# Substitutions in a minibinder against V-type ATP synthase subunit D

The target was V-type ATP synthase subunit D from Neptunomonas.

Target sequence: MSRLSLNKSTLNREVGQLVVYQRVVPALDMKRKQLMAARSKARNALATVAQEQSVLEASVIKNFPALDQSTLALGEVVQITELVYGEDNIVGLVLPRLDKVVIEHVDMCRPATPIWSDLLIEVLEQSCRLWLDYQVLRERLQRLDAAVLKATQRLNLFEKVLIPRAQKNIRRIRIALADNERAAVVRAKIAKQKRRQFVSL

Starting binder sequence: MLEILLGYLKAHGLNPIGLFLDSVYWRALELRVEDNPGDEELRRAAERARRRTERRERIAERNLREADREDRDDREARDRR

Co-folded model of the target and the binder:
Amino acid sequence: MSRLSLNKSTLNREVGQLVVYQRVVPALDMKRKQLMAARSKARNALATVAQEQSVLEASVIKNFPALDQSTLALGEVVQITELVYGEDNIVGLVLPRLDKVVIEHVDMCRPATPIWSDLLIEVLEQSCRLWLDYQVLRERLQRLDAAVLKATQRLNLFEKVLIPRAQKNIRRIRIALADNERAAVVRAKIAKQKRRQFVSL
Amino acid sequence: MLEILLGYLKAHGLNPIGLFLDSVYWRALELRVEDNPGDEELRRAAERARRRTERRERIAERNLREADREDRDDREARDRR
Repeated sequence: MSRLSLNKSTLNREVGQLVVYQRVVPALDMKRKQLMAARSKARNALATVAQEQSVLEASVIKNFPALDQSTLALGEVVQITELVYGEDNIVGLVLPRLDKVVIEHVDMCRPATPIWSDLLIEVLEQSCRLWLDYQVLRERLQRLDAAVLKATQRLNLFEKVLIPRAQKNIRRIRIALADNERAAVVRAKIAKQKRRQFVSL
Repeated sequence: MLEILLGYLKAHGLNPIGLFLDSVYWRALELRVEDNPGDEELRRAAERARRRTERRERIAERNLREADREDRDDREARDRR
């Protein structure tokens, strides 16, 4: 705890600091609320993607019950041919955004390829898209969680430590200055009374 | 993380389709175990499929984090000129 000087210069400094702290609080709270809204949106989007993945999985189990390990070679038939990322800026926080994904399959060159093989290829393409969406949303959520925590910690610092400390310091200084001024007035009155007594006699 | 992520997927064999198919295979085996609870060989097969799926997921996550770190480092070096 540093020594507090009880003078007008220190009072002015503490009052200026308090005004700054009090102005920061509503701005920081607004930023925190905006980050929390974005975090909620990302959580909901991630839950939706996870549900779509589960539905897609159930569809494959239902429609392709003979699927076994040998069909895993089909996973190399589907390729990402174009991937475009962007970035969002939400109150100073940079978040990745997936702008475009183009997924194509390699021509299998098999005239006897069954019609349900085409349906499986479409499912594989959607699986790839959902996986990419999931990865991007998860990164967004991680960054948003960290930012909300940091904003909350800062808000607590201002509200629970810095503002109360400045208010306490201001109160102490004002009391000391008022006491000093009152004492100076009393001494001046005493000195004036002694001059009058000396002069009149 | 733009074209570098795509290059990483092609060059290092990260394959989301493989992850999906492993998960489906594991899920299908678990359904068969539920229908045949006394079949120890089927239960062991489902456990092997589960471990394979989880291992592949960990490898994919590790590789993606490494690619993201490399992309971030390249951008920072370029920005510093």

All structures and outcomes below were computed from predicted models of the binding interface, not measured.

## Round 1: P16Y/D22M

In the binder's second helix, P16 rested against target C128 and W131, while D22 grazed target Q69 and L72. The double substitution ranked lower, so the starting sequence remained the working design. The variant could not be placed reliably on the target. Tyrosine may be too large for the proline's site, but either substitution could have been responsible.

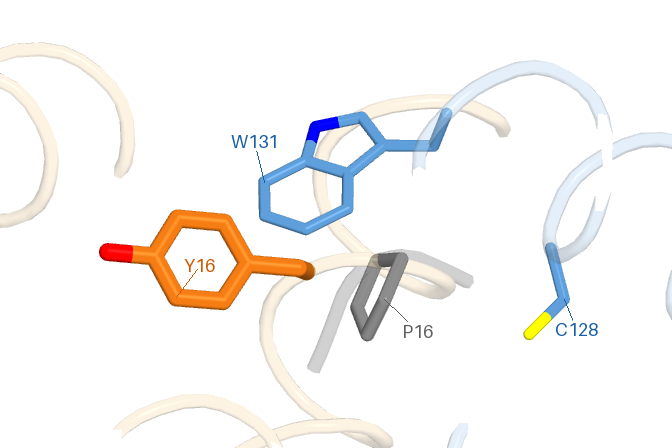
P16Y beside target C128 and W131, with the old side chain in gray, the new one in orange and target residues in blue. Each close-up shows one of several predicted models, with close polar atoms joined by dashes; the description keeps to bonds found in a majority of the models.

## Round 2: F20N/A28V

Binder F20, in helix 2, lay against target L56, E57, V60, V123, L124 and S127, whereas A28 only brushed target I61. The calculation disfavored the pair and gave no dependable binding mode. A small amide would probably cover this largely nonpolar patch poorly, although its effect was not separated from that of A28V.

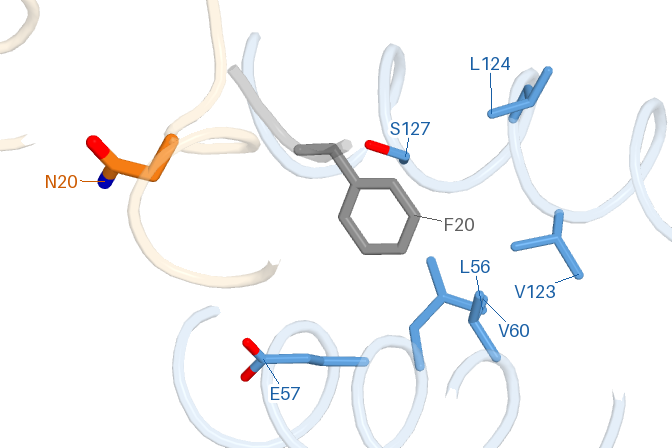
F20N laid onto the earlier design's pose, with target L56, E57, V60, V123, L124 and S127.

## Round 3: L64V

L64, in the binder's third helix, touched target Q135. Shortening it to valine left the ranking essentially unchanged, and the substitution was not kept. V64 contacted both W131 and Q135 of the target, while binder R72 came near the like charge of target R143. An added contact need not improve a design.

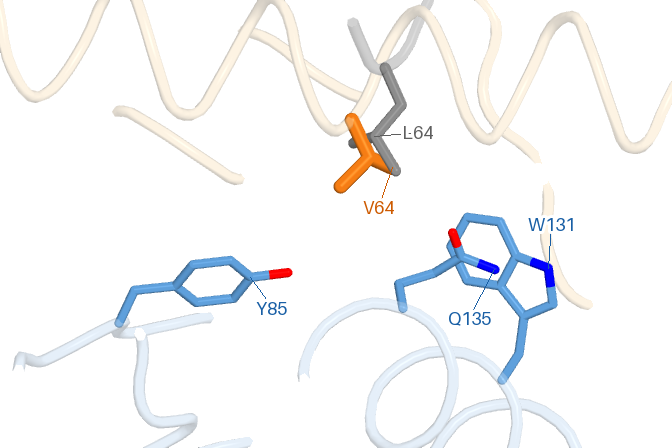
L64V with target Y85, W131 and Q135.

## Round 4: F20E

Glutamate replaced binder F20, whose ring spanned the target helices bearing V60 and L124. This variant ranked below the working design. Its position on the target was uncertain, plausibly because a carboxylate is costly to bury among leucines and valines and cannot replace the ring's hydrophobic surface.

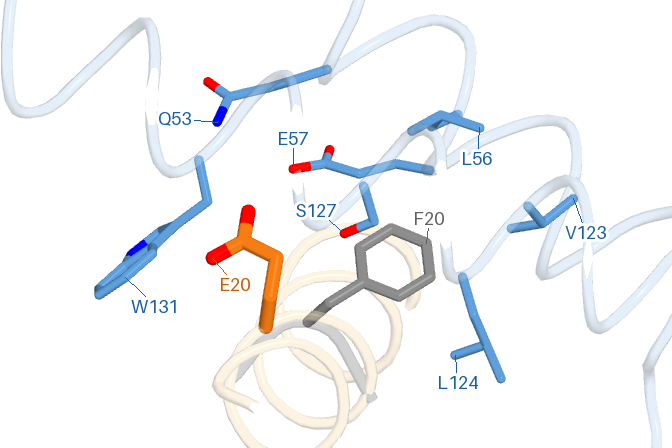
F20E among target residues including L56, E57, V123 and L124.

## Round 5: D22Y

Binder D22, at the fringe of the interface near target Q69 and L72, became tyrosine. The substitution was disfavored, and no trustworthy pose emerged. A bulky ring may be hard to accommodate here, but the aspartate's faint contacts did not explain the result.

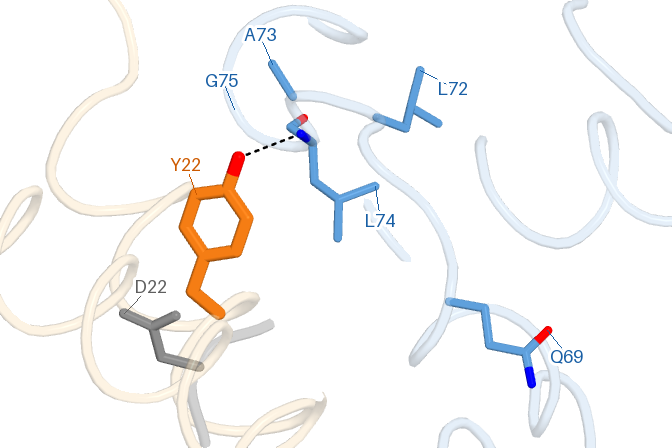
D22Y near target Q69, L72, A73, L74 and G75.

## Round 6: L5I

In the binder's first helix, L5 leaned on target Y85. Its isomer isoleucine ranked about level with it, and leucine stayed. I5 had no consistent contact with the target, suggesting that this contact with Y85 contributed little.

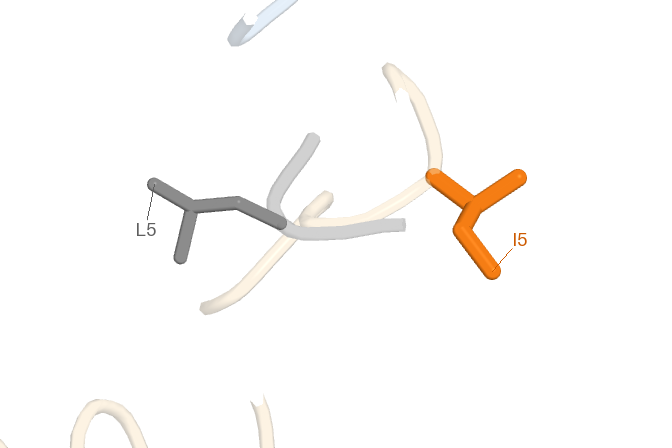
L5I, with the old binder laid onto the new pose and no target residue close enough to be drawn.

## Round 7: I17A

Binder I17, near the start of helix 2, contacted target G75, V78, L124 and C128. With alanine there, the variant ranked far higher and became the working design.

A17 still touched target V78 and L124. Binder L21 gained contacts with target L67 and L120, and binder L6 with target T81, although binder S23 lost its hydrogen bond to target E57. The branched isoleucine had probably crowded the site, and a methyl group let neighboring side chains settle against the target.

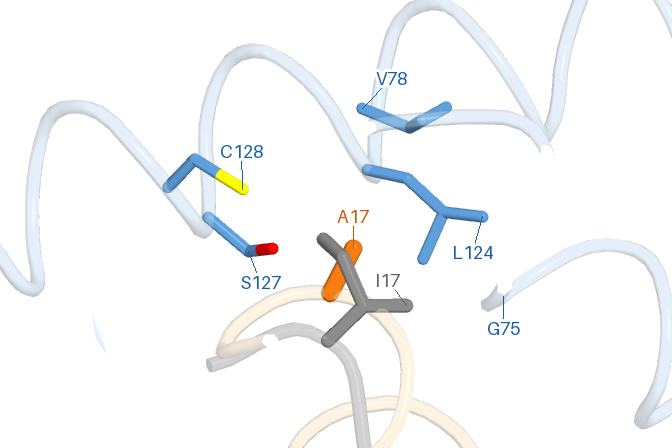
I17A with target G75, V78, L124, S127 and C128.

## Round 8: F20N

With A17 in place, binder F20 lay against target L56, E57, V60, L124 and S127. Asparagine, now introduced alone, was strongly disfavored. The prediction found no convincing placement for the binder. Since a neutral amide and an acid had each lowered the ranking, loss of the large hydrophobic ring was the likely common cause.

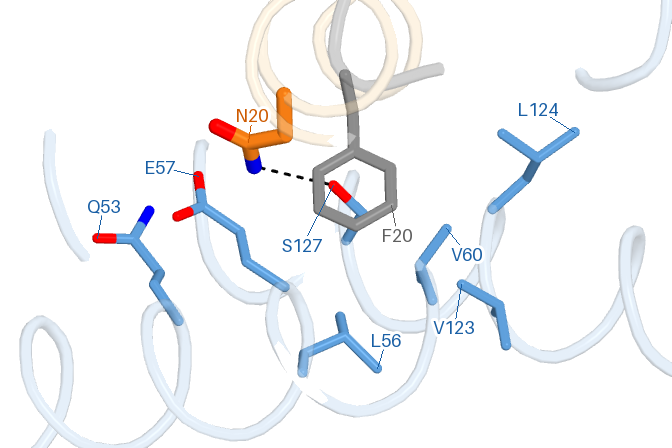
F20N facing target residues including L56, V60, V123 and L124.

## Round 9: L2I/L9P

In helix 1, binder L2 made a backbone hydrogen bond to target Y85 and touched Y85, P96 and V136, while binder L9 met target W131. The pair made no appreciable difference to the ranking and was set aside. I2 retained contact with target Y85 and P96, P9 met target L83, and binder L6 lost target T81. Proline often disrupts helices, so this tolerance may mean that the interface depended little on the exact shape of helix 1.

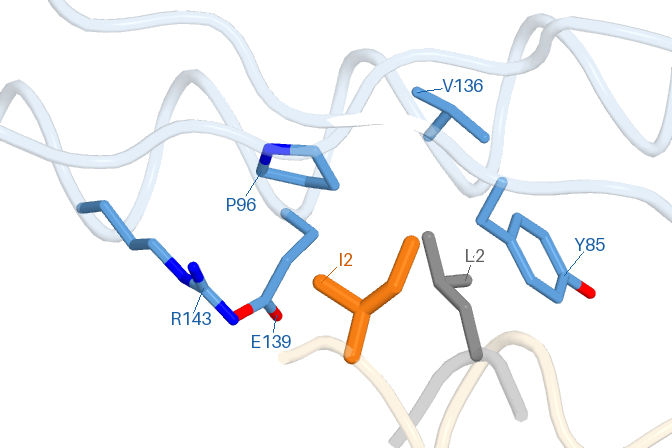
L2I with target Y85, P96, V136, E139 and R143.

## Round 10: D68R

Binder D68, in helix 3, held a negative charge close to another on target E139. The calculation favored arginine, and D68R joined the working design.

R68 formed a salt bridge with target E139 and lay against both it and the like-charged R138. Among other shifts, binder D71 gained a salt bridge to target R143 while approaching E139, and binder R56 lost one to target E76. Relief of the repulsion at position 68 may have mattered more than the new ion pairs.

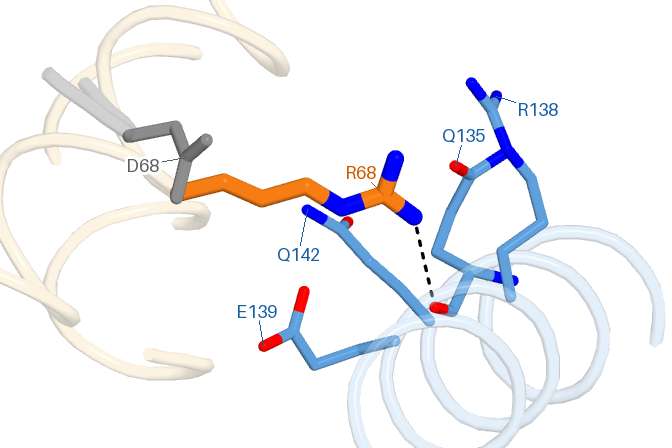
D68R beside target Q135, R138, E139 and Q142.

## Round 11: E3K/D22V

Binder E3, in helix 1, rested on target Y85, and binder D22 skimmed target L72. Neither favored nor disfavored, the pair was not carried forward. K3 and V22 made much the same contacts as their predecessors, with small shifts elsewhere. Neither acidic side chain appeared essential.

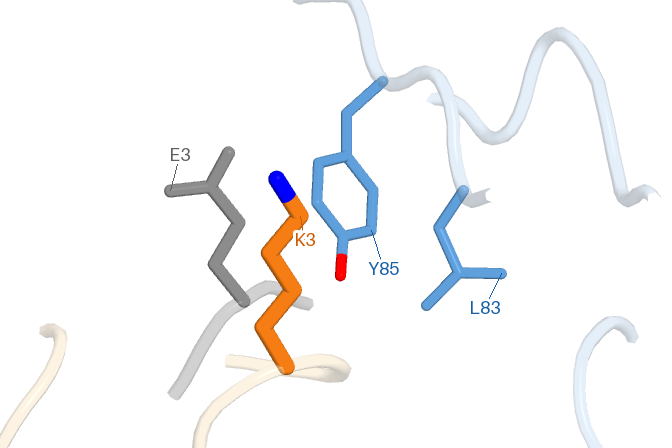
E3K with target L83 and Y85.

## Round 12: Y25A

The ring of binder Y25, in helix 2, covered target D68, Q69 and L72. Trimming it to alanine lowered the ranking, so tyrosine stayed. A25 scarcely reached target L72, and binder L21 lost target L120. Gains elsewhere, including a hydrogen bond from binder S23 to target E57, apparently could not make up for the lost packing.

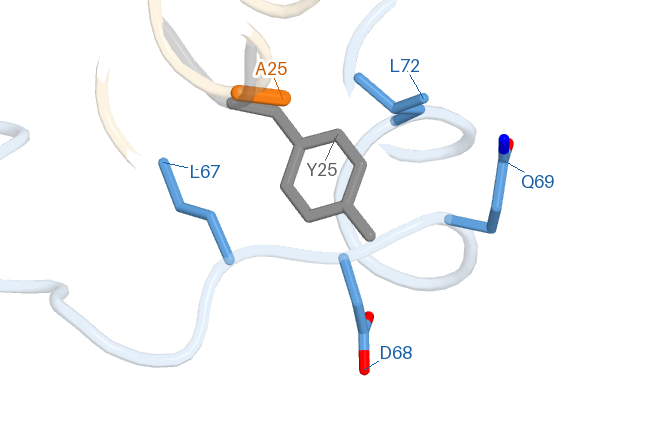
Y25A next to target L67, D68, Q69 and L72.

## Round 13: L6Y

Binder L6, in helix 1, sat against the target's strand residues I80 and L83. Tyrosine ranked about the same and was not adopted. Y6 touched target I80 and hydrogen-bonded to its backbone but no longer met L83, perhaps an even trade. A restored salt bridge between binder R56 and target E76 brought no evident net benefit.

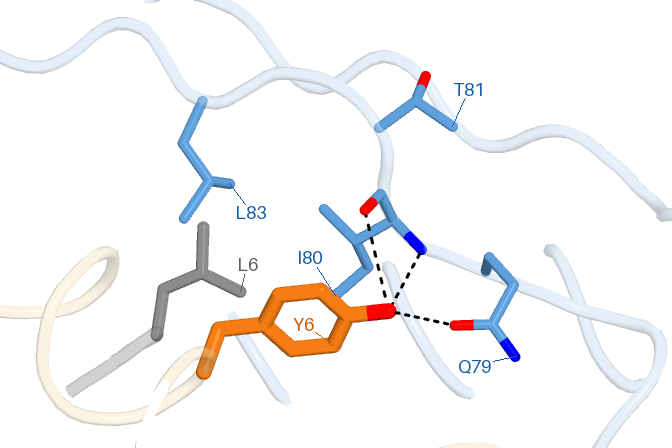
L6Y alongside target Q79, I80, T81 and L83.

## Round 14: S23R/L64V

In the working design, S23 of helix 2 made only glancing contact with target E57, as did L64 of helix 3 with target Q135. Together the substitutions ranked higher, and both were carried forward.

R23 lay against target E57, and V64 against target W131 and Q135. Binder R68 gained a hydrogen bond to target Q142, while binder R27 lost its salt bridge to E57. A long, positive side chain plausibly suited that glutamate. L64V alone had changed little in round 3, but in a different background, so the gain could not be assigned to S23R alone.

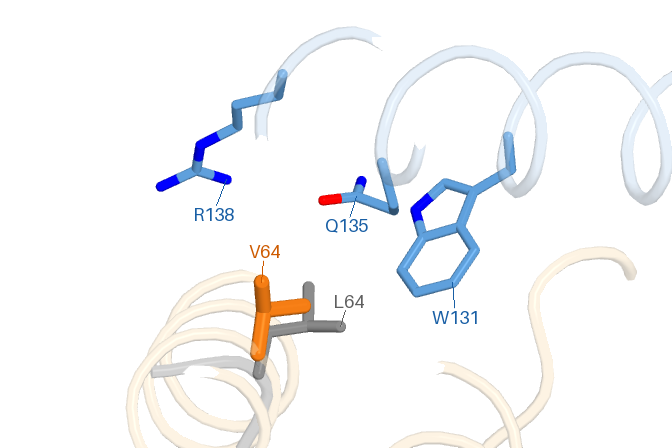
L64V with target W131, Q135 and R138.

## Round 15: N15H/V24Y

Binder N15, in the loop before helix 2, hydrogen-bonded to the backbone of target G75, and V24, within that helix, touched target E57 and V60. The pair was disfavored and left behind.

H15 bonded to the backbone of target V78 instead. Y24 reached target V60, I61, F64 and L67 and hydrogen-bonded to the F64 backbone. However, binder L6, P16 and L21 lost contacts with target L83, I80 and L67, respectively. One or both larger residues may have gained local contacts at the expense of the overall fit.

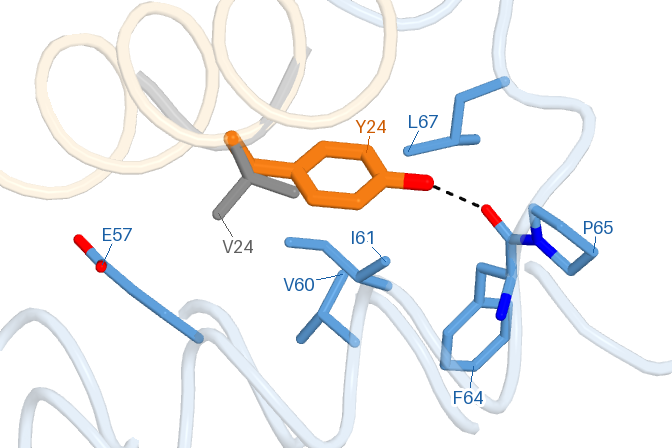
V24Y among target E57, V60, I61, F64, P65 and L67.

## Round 16: R68Y

Binder R68 lay along target R138, formed a salt bridge with E139 and hydrogen-bonded to Q142. Tyrosine ranked lower, leaving the working design as it was. Y68 touched target Y85, P96 and E139 without those polar bonds, and contacts shifted at the binder's N-terminus, where L2 lost target V136 and L5 lost target W131. The ring may have disturbed the seating of helix 1.

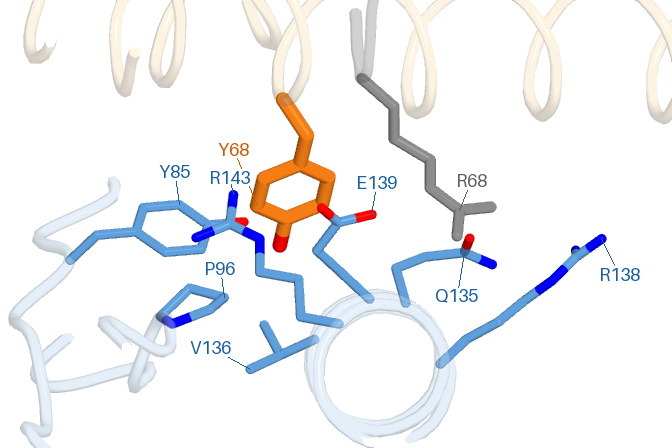
R68Y with target residues including Y85, P96, R138 and E139.

## Round 17: R68S

Serine next replaced binder R68, the partner of target R138, E139 and Q142. The ranking hardly moved, and arginine was retained. S68 made a hydrogen bond to target E139. The salt bridge thus seemed dispensable, supporting the idea that round 10 had mainly removed an unfavorable charge.

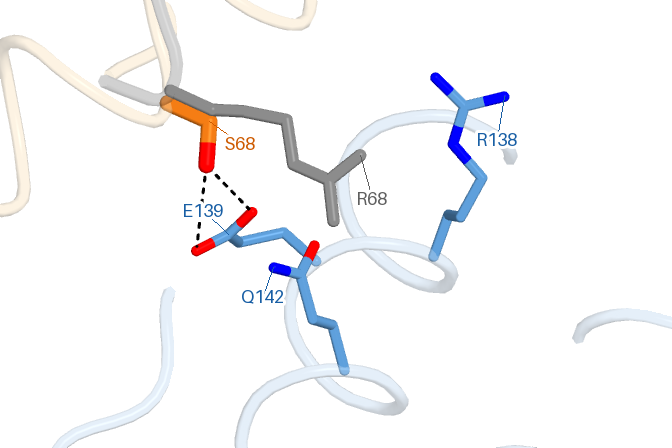
R68S near target R138, E139 and Q142.

## Round 18: F20R/R68K

Binder F20 occupied the patch around target L56, V60, V123 and L124, while binder R68 engaged target R138, E139 and Q142. The variant ranked far below the working design and had no reliable pose. Lysine preserved the charge at a position that had tolerated serine, so arginine in the hydrophobic patch was the likelier cause, though neither substitution was tested alone.

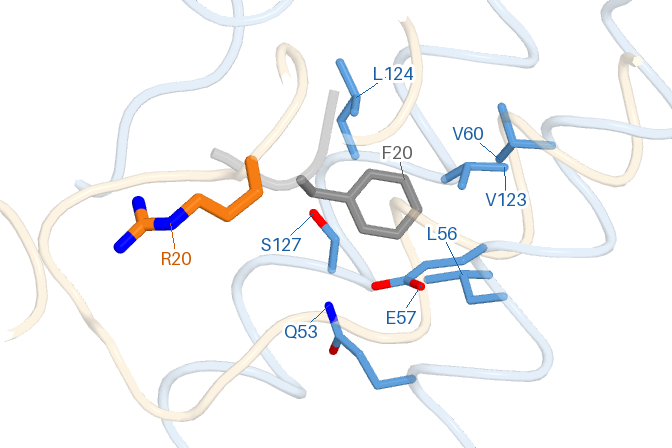
F20R laid onto the earlier design's pose, with target residues including L56, E57, V60 and L124.

## The final design: I17A/S23R/L64V/D68R

The working design from round 14 was the best overall. It ranked far higher than the start, and its interface was predicted with confidence.

Final binder sequence: MLEILLGYLKAHGLNPAGLFLDRVYWRALELRVEDNPGDEELRRAAERARRRTERRERIAERNVREARREDRDDREARDRR

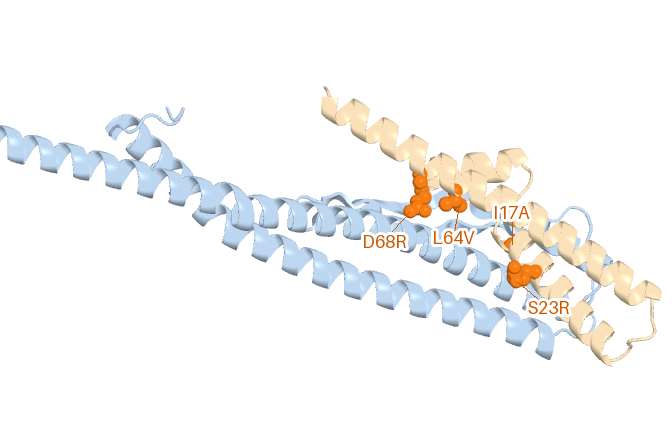
The whole final complex, with the target in pale blue, the binder in pale orange and side chains that differ from the start as orange spheres.

## What the predictions favor against this target

Binder helix 2 carried the core of the modelled interface. The predictions favored the hydrophobic ring of F20 against target L56, V60, V123 and L124, a small residue such as alanine at position 17 beside target V78, and the large ring of Y25 over target D68, Q69 and L72. Binder P16, L21 and V24 supplied further packing, and N15 bonded to the target backbone.

On helix 3, position 68 was best served by a polar, nonacidic partner for target E139, with arginine and serine ranking alike. Binder R23 beside target E57 and V64 against target W131 and Q135 were favored as a pair. Helix 1 tolerated several substitutions without benefiting from them.

The predictions argued most strongly against polar or charged residues at binder position 20 and the bulk of isoleucine at 17. They also disfavored aspartate or tyrosine at 68, tyrosine at 22, alanine at 25, and the combinations P16Y/D22M and N15H/V24Y.